The target was a YDG domain-containing protein from Mimiviridae sp. ChoanoV1, possibly just one domain of it, with this sequence: MTTITFSKWSGPDGIEQFIINQTGCKPYSGAGINPRIEKKTTILKSVDNTYYYDDDMSDINNIQYTLFGHNGHQDETEKKFNEPLLNINKTQNIYLYRVRQNGKKTEYIWYGKYEIIDKNVKQHIGKDYNTRNIVVLSLRKIGG

Its site spanned loops, strands and a helical patch, mixing aromatic rings, charged side chains and exposed backbone. The starting design was a 68-residue minibinder: QARLRGLEEPQIDNRAMEEILAWARRSPDAEVRRLYRRFLEAMDSVEPGADDEADALLKELIERYRRQ

Predicted complex (target, then binder):
Amino acid sequence: MTTITFSKWSGPDGIEQFIINQTGCKPYSGAGINPRIEKKTTILKSVDNTYYYDDDMSDINNIQYTLFGHNGHQDETEKKFNEPLLNINKTQNIYLYRVRQNGKKTEYIWYGKYEIIDKNVKQHIGKDYNTRNIVVLSLRKIGG
Amino acid sequence: QARLRGLEEPQIDNRAMEEILAWARRSPDAEVRRLYRRFLEAMDSVEPGADDEADALLKELIERYRRQ
Repeated sequence: MTTITFSKWSGPDGIEQFIINQTGCKPYSGAGINPRIEKKTTILKSVDNTYYYDDDMSDINNIQYTLFGHNGHQDETEKKFNEPLLNINKTQNIYLYRVRQNGKKTEYIWYGKYEIIDKNVKQHIGKDYNTRNIVVLSLRKIGG
Repeated sequence: QARLRGLEEPQIDNRAMEEILAWARRSPDAEVRRLYRRFLEAMDSVEPGADDEADALLKELIERYRRQ
């Protein structure tokens, strides 16, 4: 499996337009999880050097992705970035891209389409020192 | 004359986003709290245009957070 690398966000040659063409959904660069509930789609962003505790991006075909939030249960319905990923009726299409610094340049790397094959709920101590659930998704890349 | 090429939007990670949303939820500014509630409603909506509305509200919250 291969990736596609872009040197910029905006413009006809940027990753934003590419994501729109591939998914029919506009990503938002200001958030790591972009639920697009009308289209039953979620666009995931991974930013290097901001990985959560159990994230693993080392195998493009088998990704571990921790949901949003340092405090409180990540599986609670008030976490609006997370809830659609936990509900098959709201998210049926999952796409992933990565943001990486390469020297002084930002790279935007399209990983492609994924399916959730496992949801591992673990107990964790939040930054507020309260016990909470975290959710780590096992994502398998869907072929071509 | 300023010839401005399209500027890339800054990338915000999940940690920064969580800080902004926690700030907005508990802001002493009633307008910020109202924007936060509208953002949450738009995130849950299946109506056409709700995604664009949520993105615009989030951008506004980010801008206000940066000016505080």

The binder's first long loop ran past target S29 and K45, its second and third helices lay against target F68 and F81, and its fourth helix met target Y28 and R36. All structures and binding effects described here were predicted by computer, not measured in a laboratory. Each mutant was compared with the parent, meaning the best design up to that point.

## E9->D and L58->I

Binder E9, in the first long loop, hydrogen-bonded to target S29, while L58 in helix 4 rested against target Y28. Versus the parent, the double mutant was probably an equally good binder, and it was set aside. I58 still met target Y28, but D9 had no lasting partner, perhaps because aspartate is shorter. The binder shifted, trading some contacts for others.

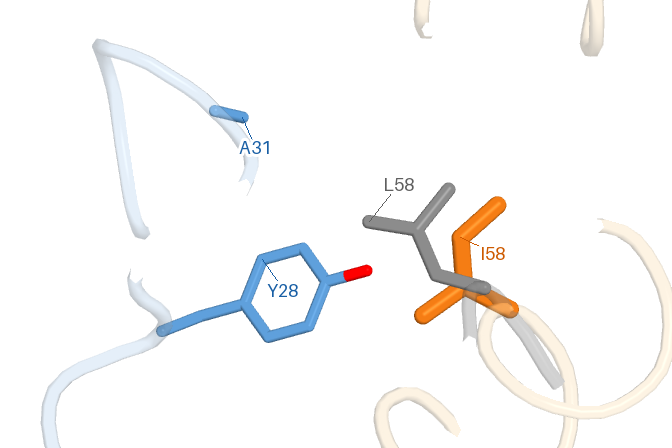
Binder L58->I, with the old side chain in gray, the new one in orange, and target Y28 and A31 in blue. Throughout, dashed lines are the polar contacts of just the one model drawn; the description keeps to bonds found in a majority of the models.

## Q11->I and L21->R

The binder's loop residue Q11 hydrogen-bonded to target K45 and touched V99 and Y108; L21 in helix 2 lay against target F81. The pair was a predicted downgrade to binding and was dropped. No reliable bound arrangement emerged. Losing a polar group or putting a charge beside a nonpolar ring could have hurt, but neither replacement was tested alone.

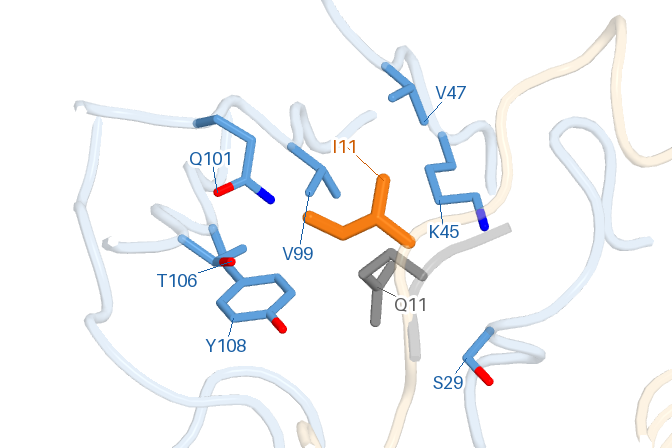
Binder Q11->I among target residues including K45, V99 and Y108.

## L40->V

Binder L40, in helix 3, only grazed target K80. With L40->V, the binder was expected to bind just as tightly, so the parent stayed. Valine settled against target K80, apparently too modest a change to matter.

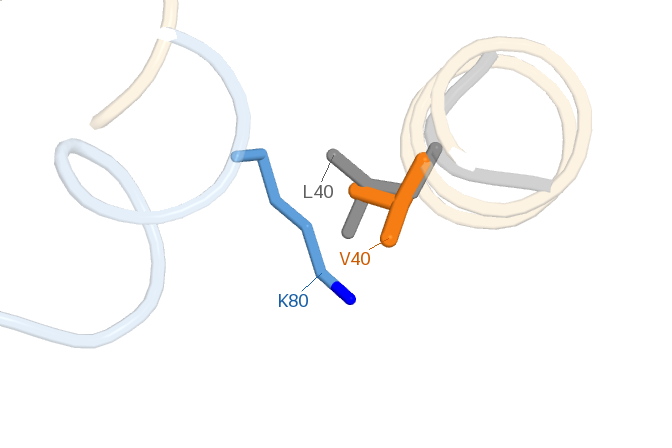
Binder L40->V beside target K80.

## M17->K

Binder M17, in helix 2, nestled among target A31, F68 and F81. With M17->K in place, predicted binding fell, and methionine was retained. The mutant could not be placed on the target with confidence. A likely reason was the cost of drawing lysine's charge out of water and into a hydrophobic patch.

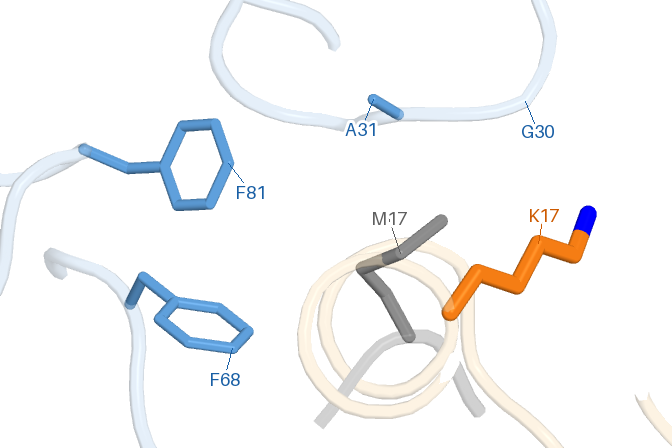
Binder M17->K with target G30, A31, F68 and F81.

## I12->M

The binder's loop residue I12 touched target G30 and made a backbone hydrogen bond to target K45. Computed binding stayed put with I12->M, and the parent was unchanged. Methionine preserved both interactions, suggesting that this spot could accept another nonpolar shape.

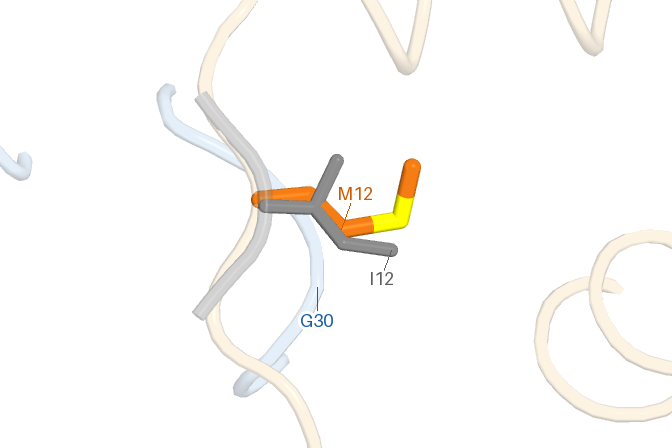
Binder I12->M next to target G30.

## D55->I

Binder D55, in helix 4, leaned on target Y28 and formed a salt bridge with target R36. Versus the parent, the D55->I mutant was probably the weaker binder, and it was discarded. Its position on the target was uncertain. Isoleucine can neither pair with arginine's charge nor accept hydrogen bonds through its side chain, which plausibly explained the loss.

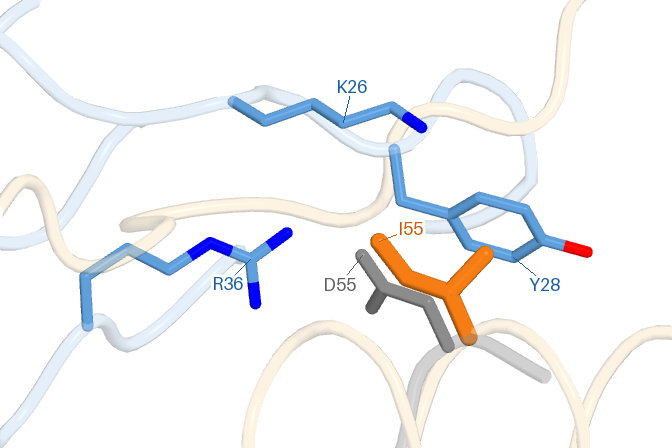
Binder D55->I, laid onto the parent's pose, with target K26, Y28 and R36.

## I12->V

Binder I12 still lay against target G30, with its backbone bond to target K45. Shortening it to valine was a predicted upgrade to binding, and this mutant became the parent. V12 only brushed target G30 and A31. Elsewhere, binder G49 gained a backbone hydrogen bond to target E38, and binder D13 left target T50. The smaller side chain may have let the loop settle differently, though the contacts gave no clear explanation.

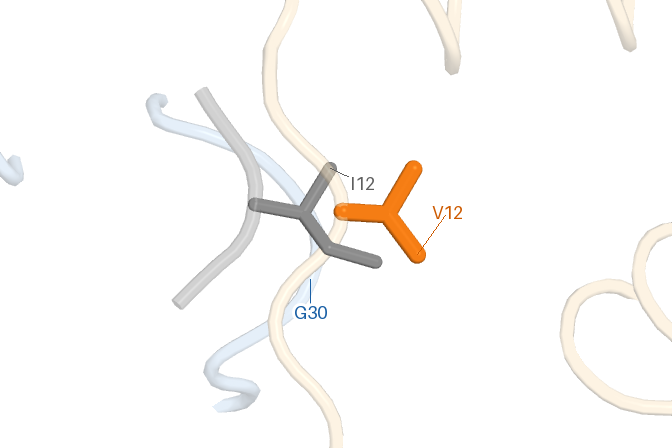
Binder I12->V next to target G30.

## E47->H

Binder E47, in the loop before helix 4, made only glancing contact with target E38. With E47->H, the binder was expected to bind less tightly, so glutamate stayed. There was no trustworthy model of the complex. Removing an acid near another acid might have seemed helpful, and the old contact did not account for the result.

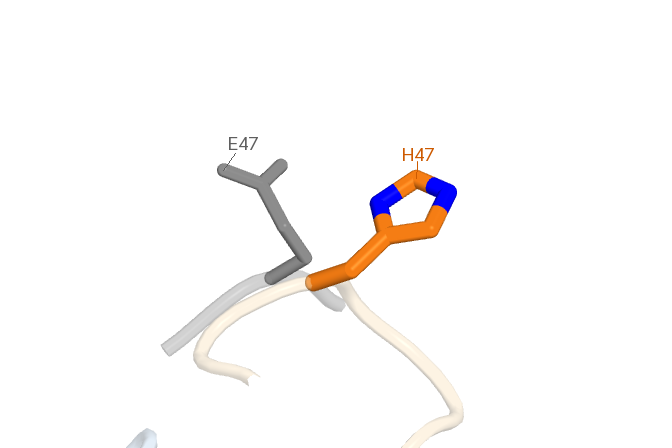
Binder E47->H, with no target residue close enough to be drawn.

## D13->G and M43->Y

The binder's loop residue D13 now skimmed target G30, while M43 in helix 3 sat against target P35, K80 and F81. With both replacements in place, predicted binding rose sharply, and both were carried forward.

Y43 packed against target Y28, P35, F81 and P84 and hydrogen-bonded to the backbone of target I33 and F81. G13 lightly touched target G32, K45 and V47. The binder shifted: its E9 gained a hydrogen bond to target S29 and its P10 engaged target K45 and Y108, while its N14, E18 and D44 gave up some polar contacts. Tyrosine plausibly suited a pocket offering both rings and exposed backbone, and glycine may have freed the loop to bend. Their contributions could not be separated.

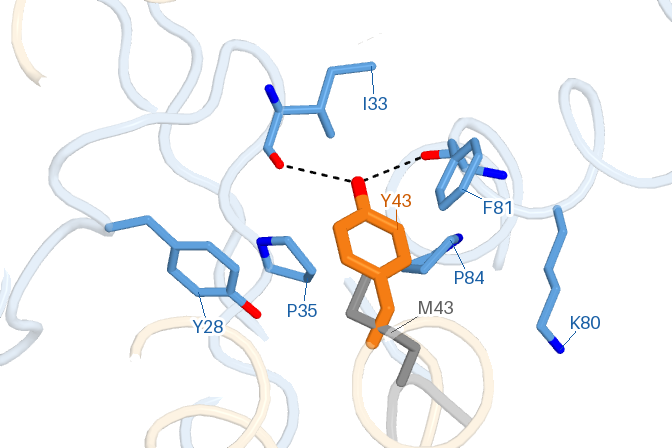
Binder M43->Y among target Y28, I33, P35, K80, F81 and P84.

## R3->Y

Binder R3, in helix 1, had no persistent contact with the target. Modelled binding went up with R3->Y, making this mutant the parent. Y3 rested on target Y51, although binder L21 lost touch with target F68. The pairing of aromatic rings probably extended the interface to a previously idle position.

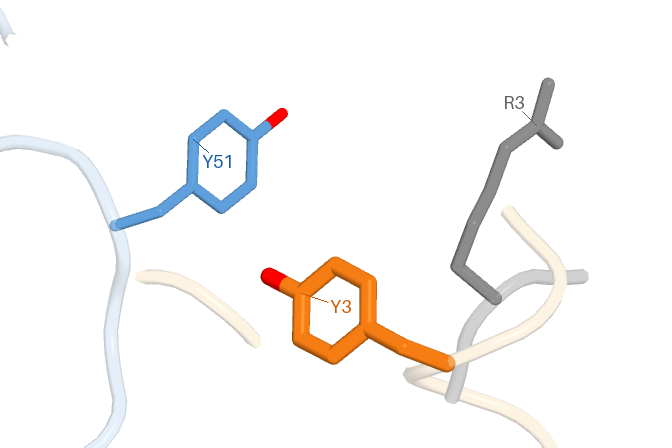
Binder R3->Y beside target Y51.

## Y36->F

Binder Y36, in helix 3, was only just in reach of target T77 and F81. Versus the parent, the Y36->F mutant probably bound equally well, and it was not adopted. F36 packed against target F81 and binder E19 gained a hydrogen bond to target Y52, but binder L40 left target K80. These changes may have cancelled out.

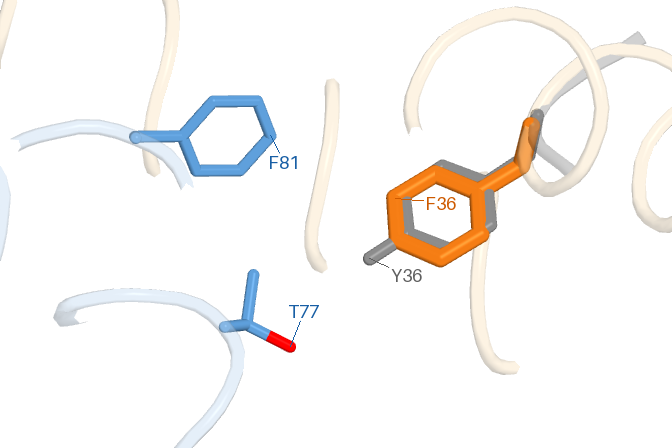
Binder Y36->F with target T77 and F81.

## E47->Y

The binder's loop residue E47 still did little more than graze target E38. E47->Y amounted to a downgrade in predicted binding and was dropped. Tyrosine found no stable partner, and binder N14 lost its packing against target I33. Since histidine also fared worse, glutamate may have supported the loop's shape or the binder's charge balance; its direct contacts did not explain the preference.

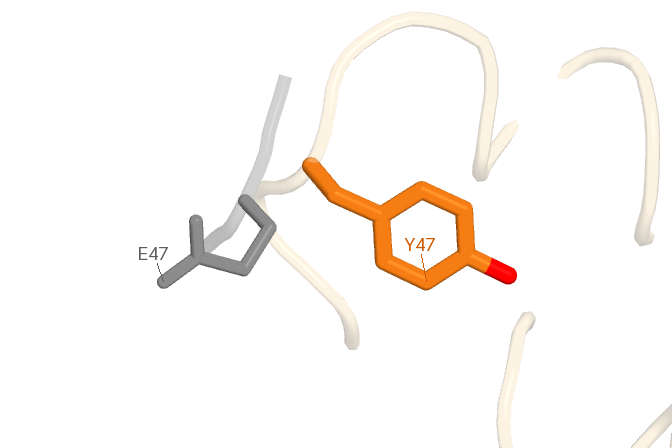
Binder E47->Y, with no target residue near enough to show.

## R15->N and D55->N

Binder R15, in helix 2, touched target T50 and hydrogen-bonded to the backbone of target L67. Binder D55 met target Y28, hydrogen-bonded to N34 and formed its salt bridge with R36. With both replaced, the binder was expected to bind far less tightly, and the parent stood.

N15 made hydrogen bonds and packing contacts around target T50, Y52 and Y53. N55 stayed on target Y28 but lost N34 and held R36 by only a hydrogen bond. Binder N14 also lost its bond to the backbone of target I33. The missing salt bridge was a reasonable suspect, given D55->I, although R15->N could have contributed.

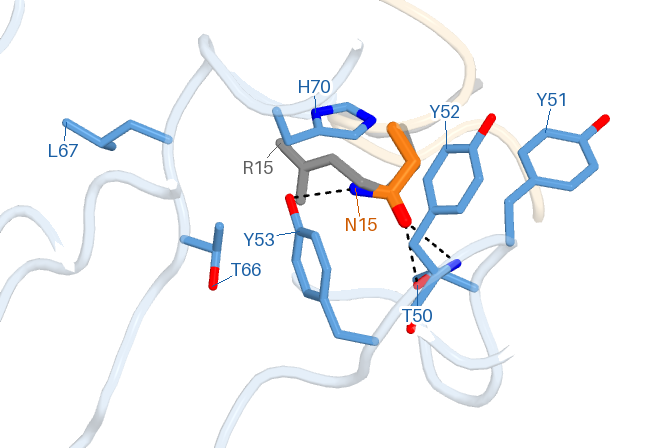
Binder R15->N among target residues including T50, Y52, Y53 and L67.

## L21->M

Binder L21, in helix 2, lay against target F81. With L21->M in place, computed binding stayed level, and leucine was kept. Methionine reached the same ring, while packing lapsed between binder E9 and target S29 and between binder M17 and target A31. Either nonpolar side chain seemed adequate here.

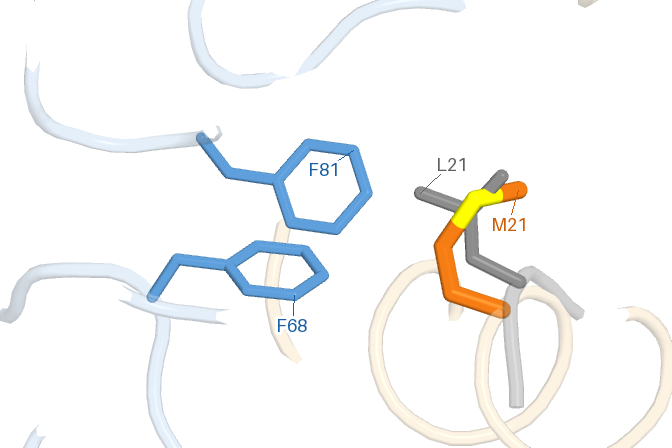
Binder L21->M with target F68 and F81.

## E9->Y

By now, binder E9 lay along target Y28, S29 and G30, hydrogen-bonding to Y28 and S29 and making a backbone bond to target K45. Predicted binding went down with E9->Y, so the parent remained. Tyrosine kept only the packing on target S29. Its bulky ring probably could not reproduce glutamate's polar fit, and new packing elsewhere, such as binder P10 on target W9, apparently did not compensate.

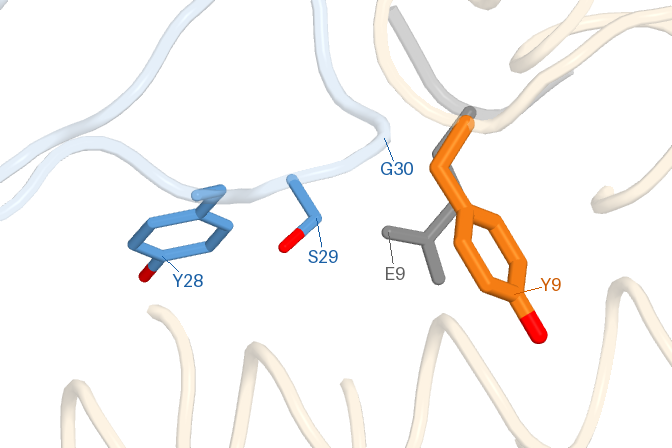
Binder E9->Y alongside target Y28, S29 and G30.

## E9->T and D55->T

Binder E9 held the target loop from Y28 to G30 as well as target K45, while binder D55 engaged target Y28, N34 and R36. Versus the parent, this mutant was probably a much weaker binder, and it was discarded. T9 retained hydrogen bonds to target S29 and K45 but lost its other contacts, and T55 kept only target Y28. Binder M17 and F39 also lost packing. Short, neutral threonine likely lacked the reach needed at position 9 and the charge needed at 55, though the share of each was unknown.

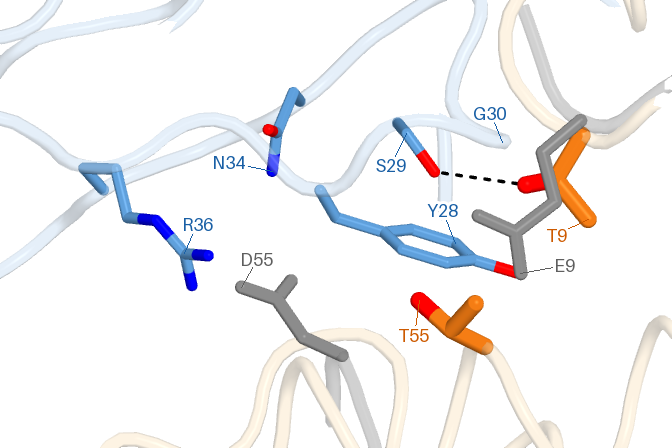
Binder E9->T and D55->T with target Y28, S29, G30, N34 and R36.

## K59->R

Binder K59, in helix 4, rested against target Y28. K59->R was a neutral replacement for predicted binding and was not carried forward. Arginine kept that packing and added a backbone hydrogen bond with target Y28, while binder R15 gained a salt bridge to target D54. One long, positive side chain seemed as good as the other, despite the added contacts.

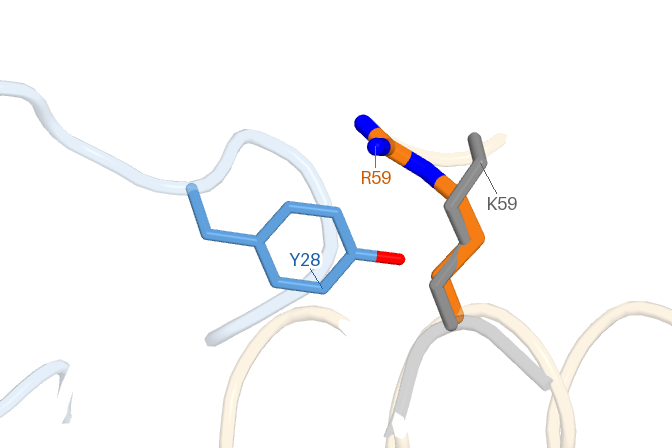
Binder K59->R beside target Y28.

## K59->L

The same binder lysine, lying on target Y28, was next replaced by leucine. With K59->L, the binder was expected to bind less tightly, so lysine stayed. L59 still touched target Y28, but binder E9 lost its packing on that ring and its hydrogen bond to target S29. Because arginine was tolerated, a long, positive side chain may have helped hold binder E9 in position.

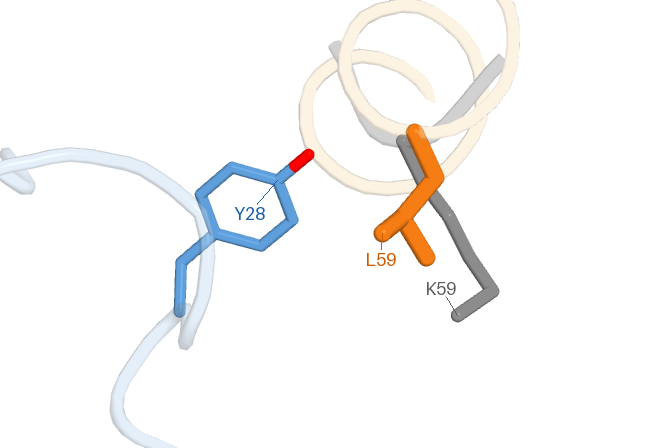
Binder K59->L beside target Y28.

## L58->V

Binder L58, in helix 4, contacted target Y28 and A31. With L58->V in place, modelled binding held level, and the parent was retained. Valine kept target Y28 but no longer reached A31. Other nearby contacts lapsed, while binder R15 and D44 gained salt bridges to target D54 and K90, respectively. As with isoleucine earlier, a nonpolar contact with target Y28 appeared sufficient.

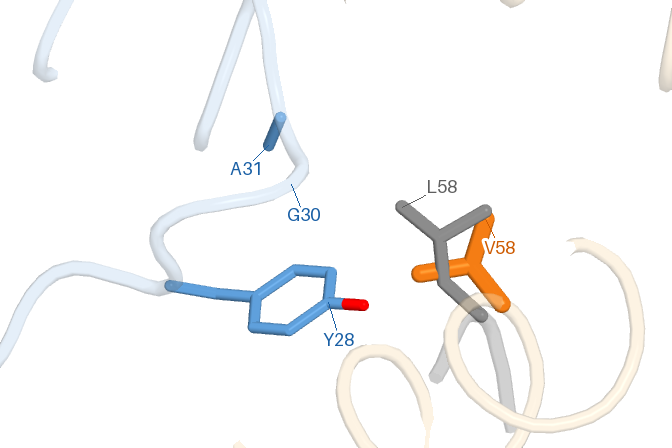
Binder L58->V with target Y28, G30 and A31.

## The resulting design

The best design overall carried R3->Y, I12->V, D13->G and M43->Y, and was predicted to bind far better than the start. Its sequence was: QAYLRGLEEPQVGNRAMEEILAWARRSPDAEVRRLYRRFLEAYDSVEPGADDEADALLKELIERYRRQ

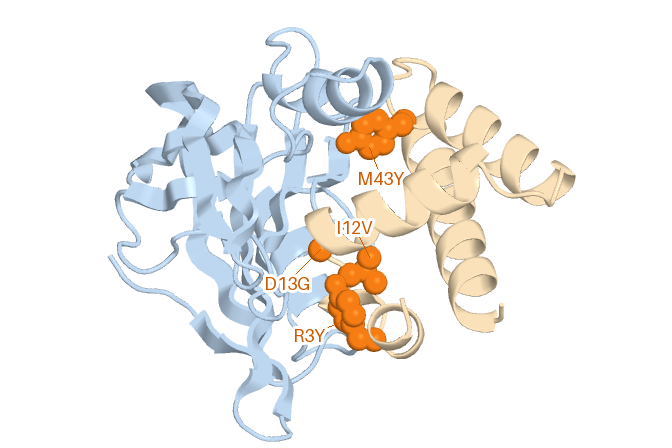
The whole final complex, with the target in pale blue, the binder in pale orange, and side chains that differ from the start as orange spheres.

## What the target wanted from a binder

The predictions favored a nonpolar center, with binder M17, L21, F39 and L40 covering target F68 and F81. They favored tyrosine at binder position 43, packing among target P35, F81 and P84 and bonding to backbone, together with glycine at 13; these were tested only as a pair. Valine was preferred at 12, and tyrosine at 3 added an aromatic contact with target Y51.

Around that center, the models favored specific polar partners: binder glutamate at 9 for target Y28 and S29, aspartate at 55 for target R36 and N34, and lysine or arginine at 59 beside target Y28. Binder N14, R15 and E18 supplied hydrogen bonds to the target's backbone, though none was replaced on its own. Conservative replacements at binder positions 21, 36, 40 and 58 made little predicted difference.

The predictions argued against a positive charge at binder position 17, uncharged residues at 55, tyrosine at 9, leucine at 59, and histidine or tyrosine at 47, even though that position scarcely met the target. Q11->I, L21->R, R15->N and E9->T appeared only in pairs with weaker predicted binding, so each remained suspect but individually untested.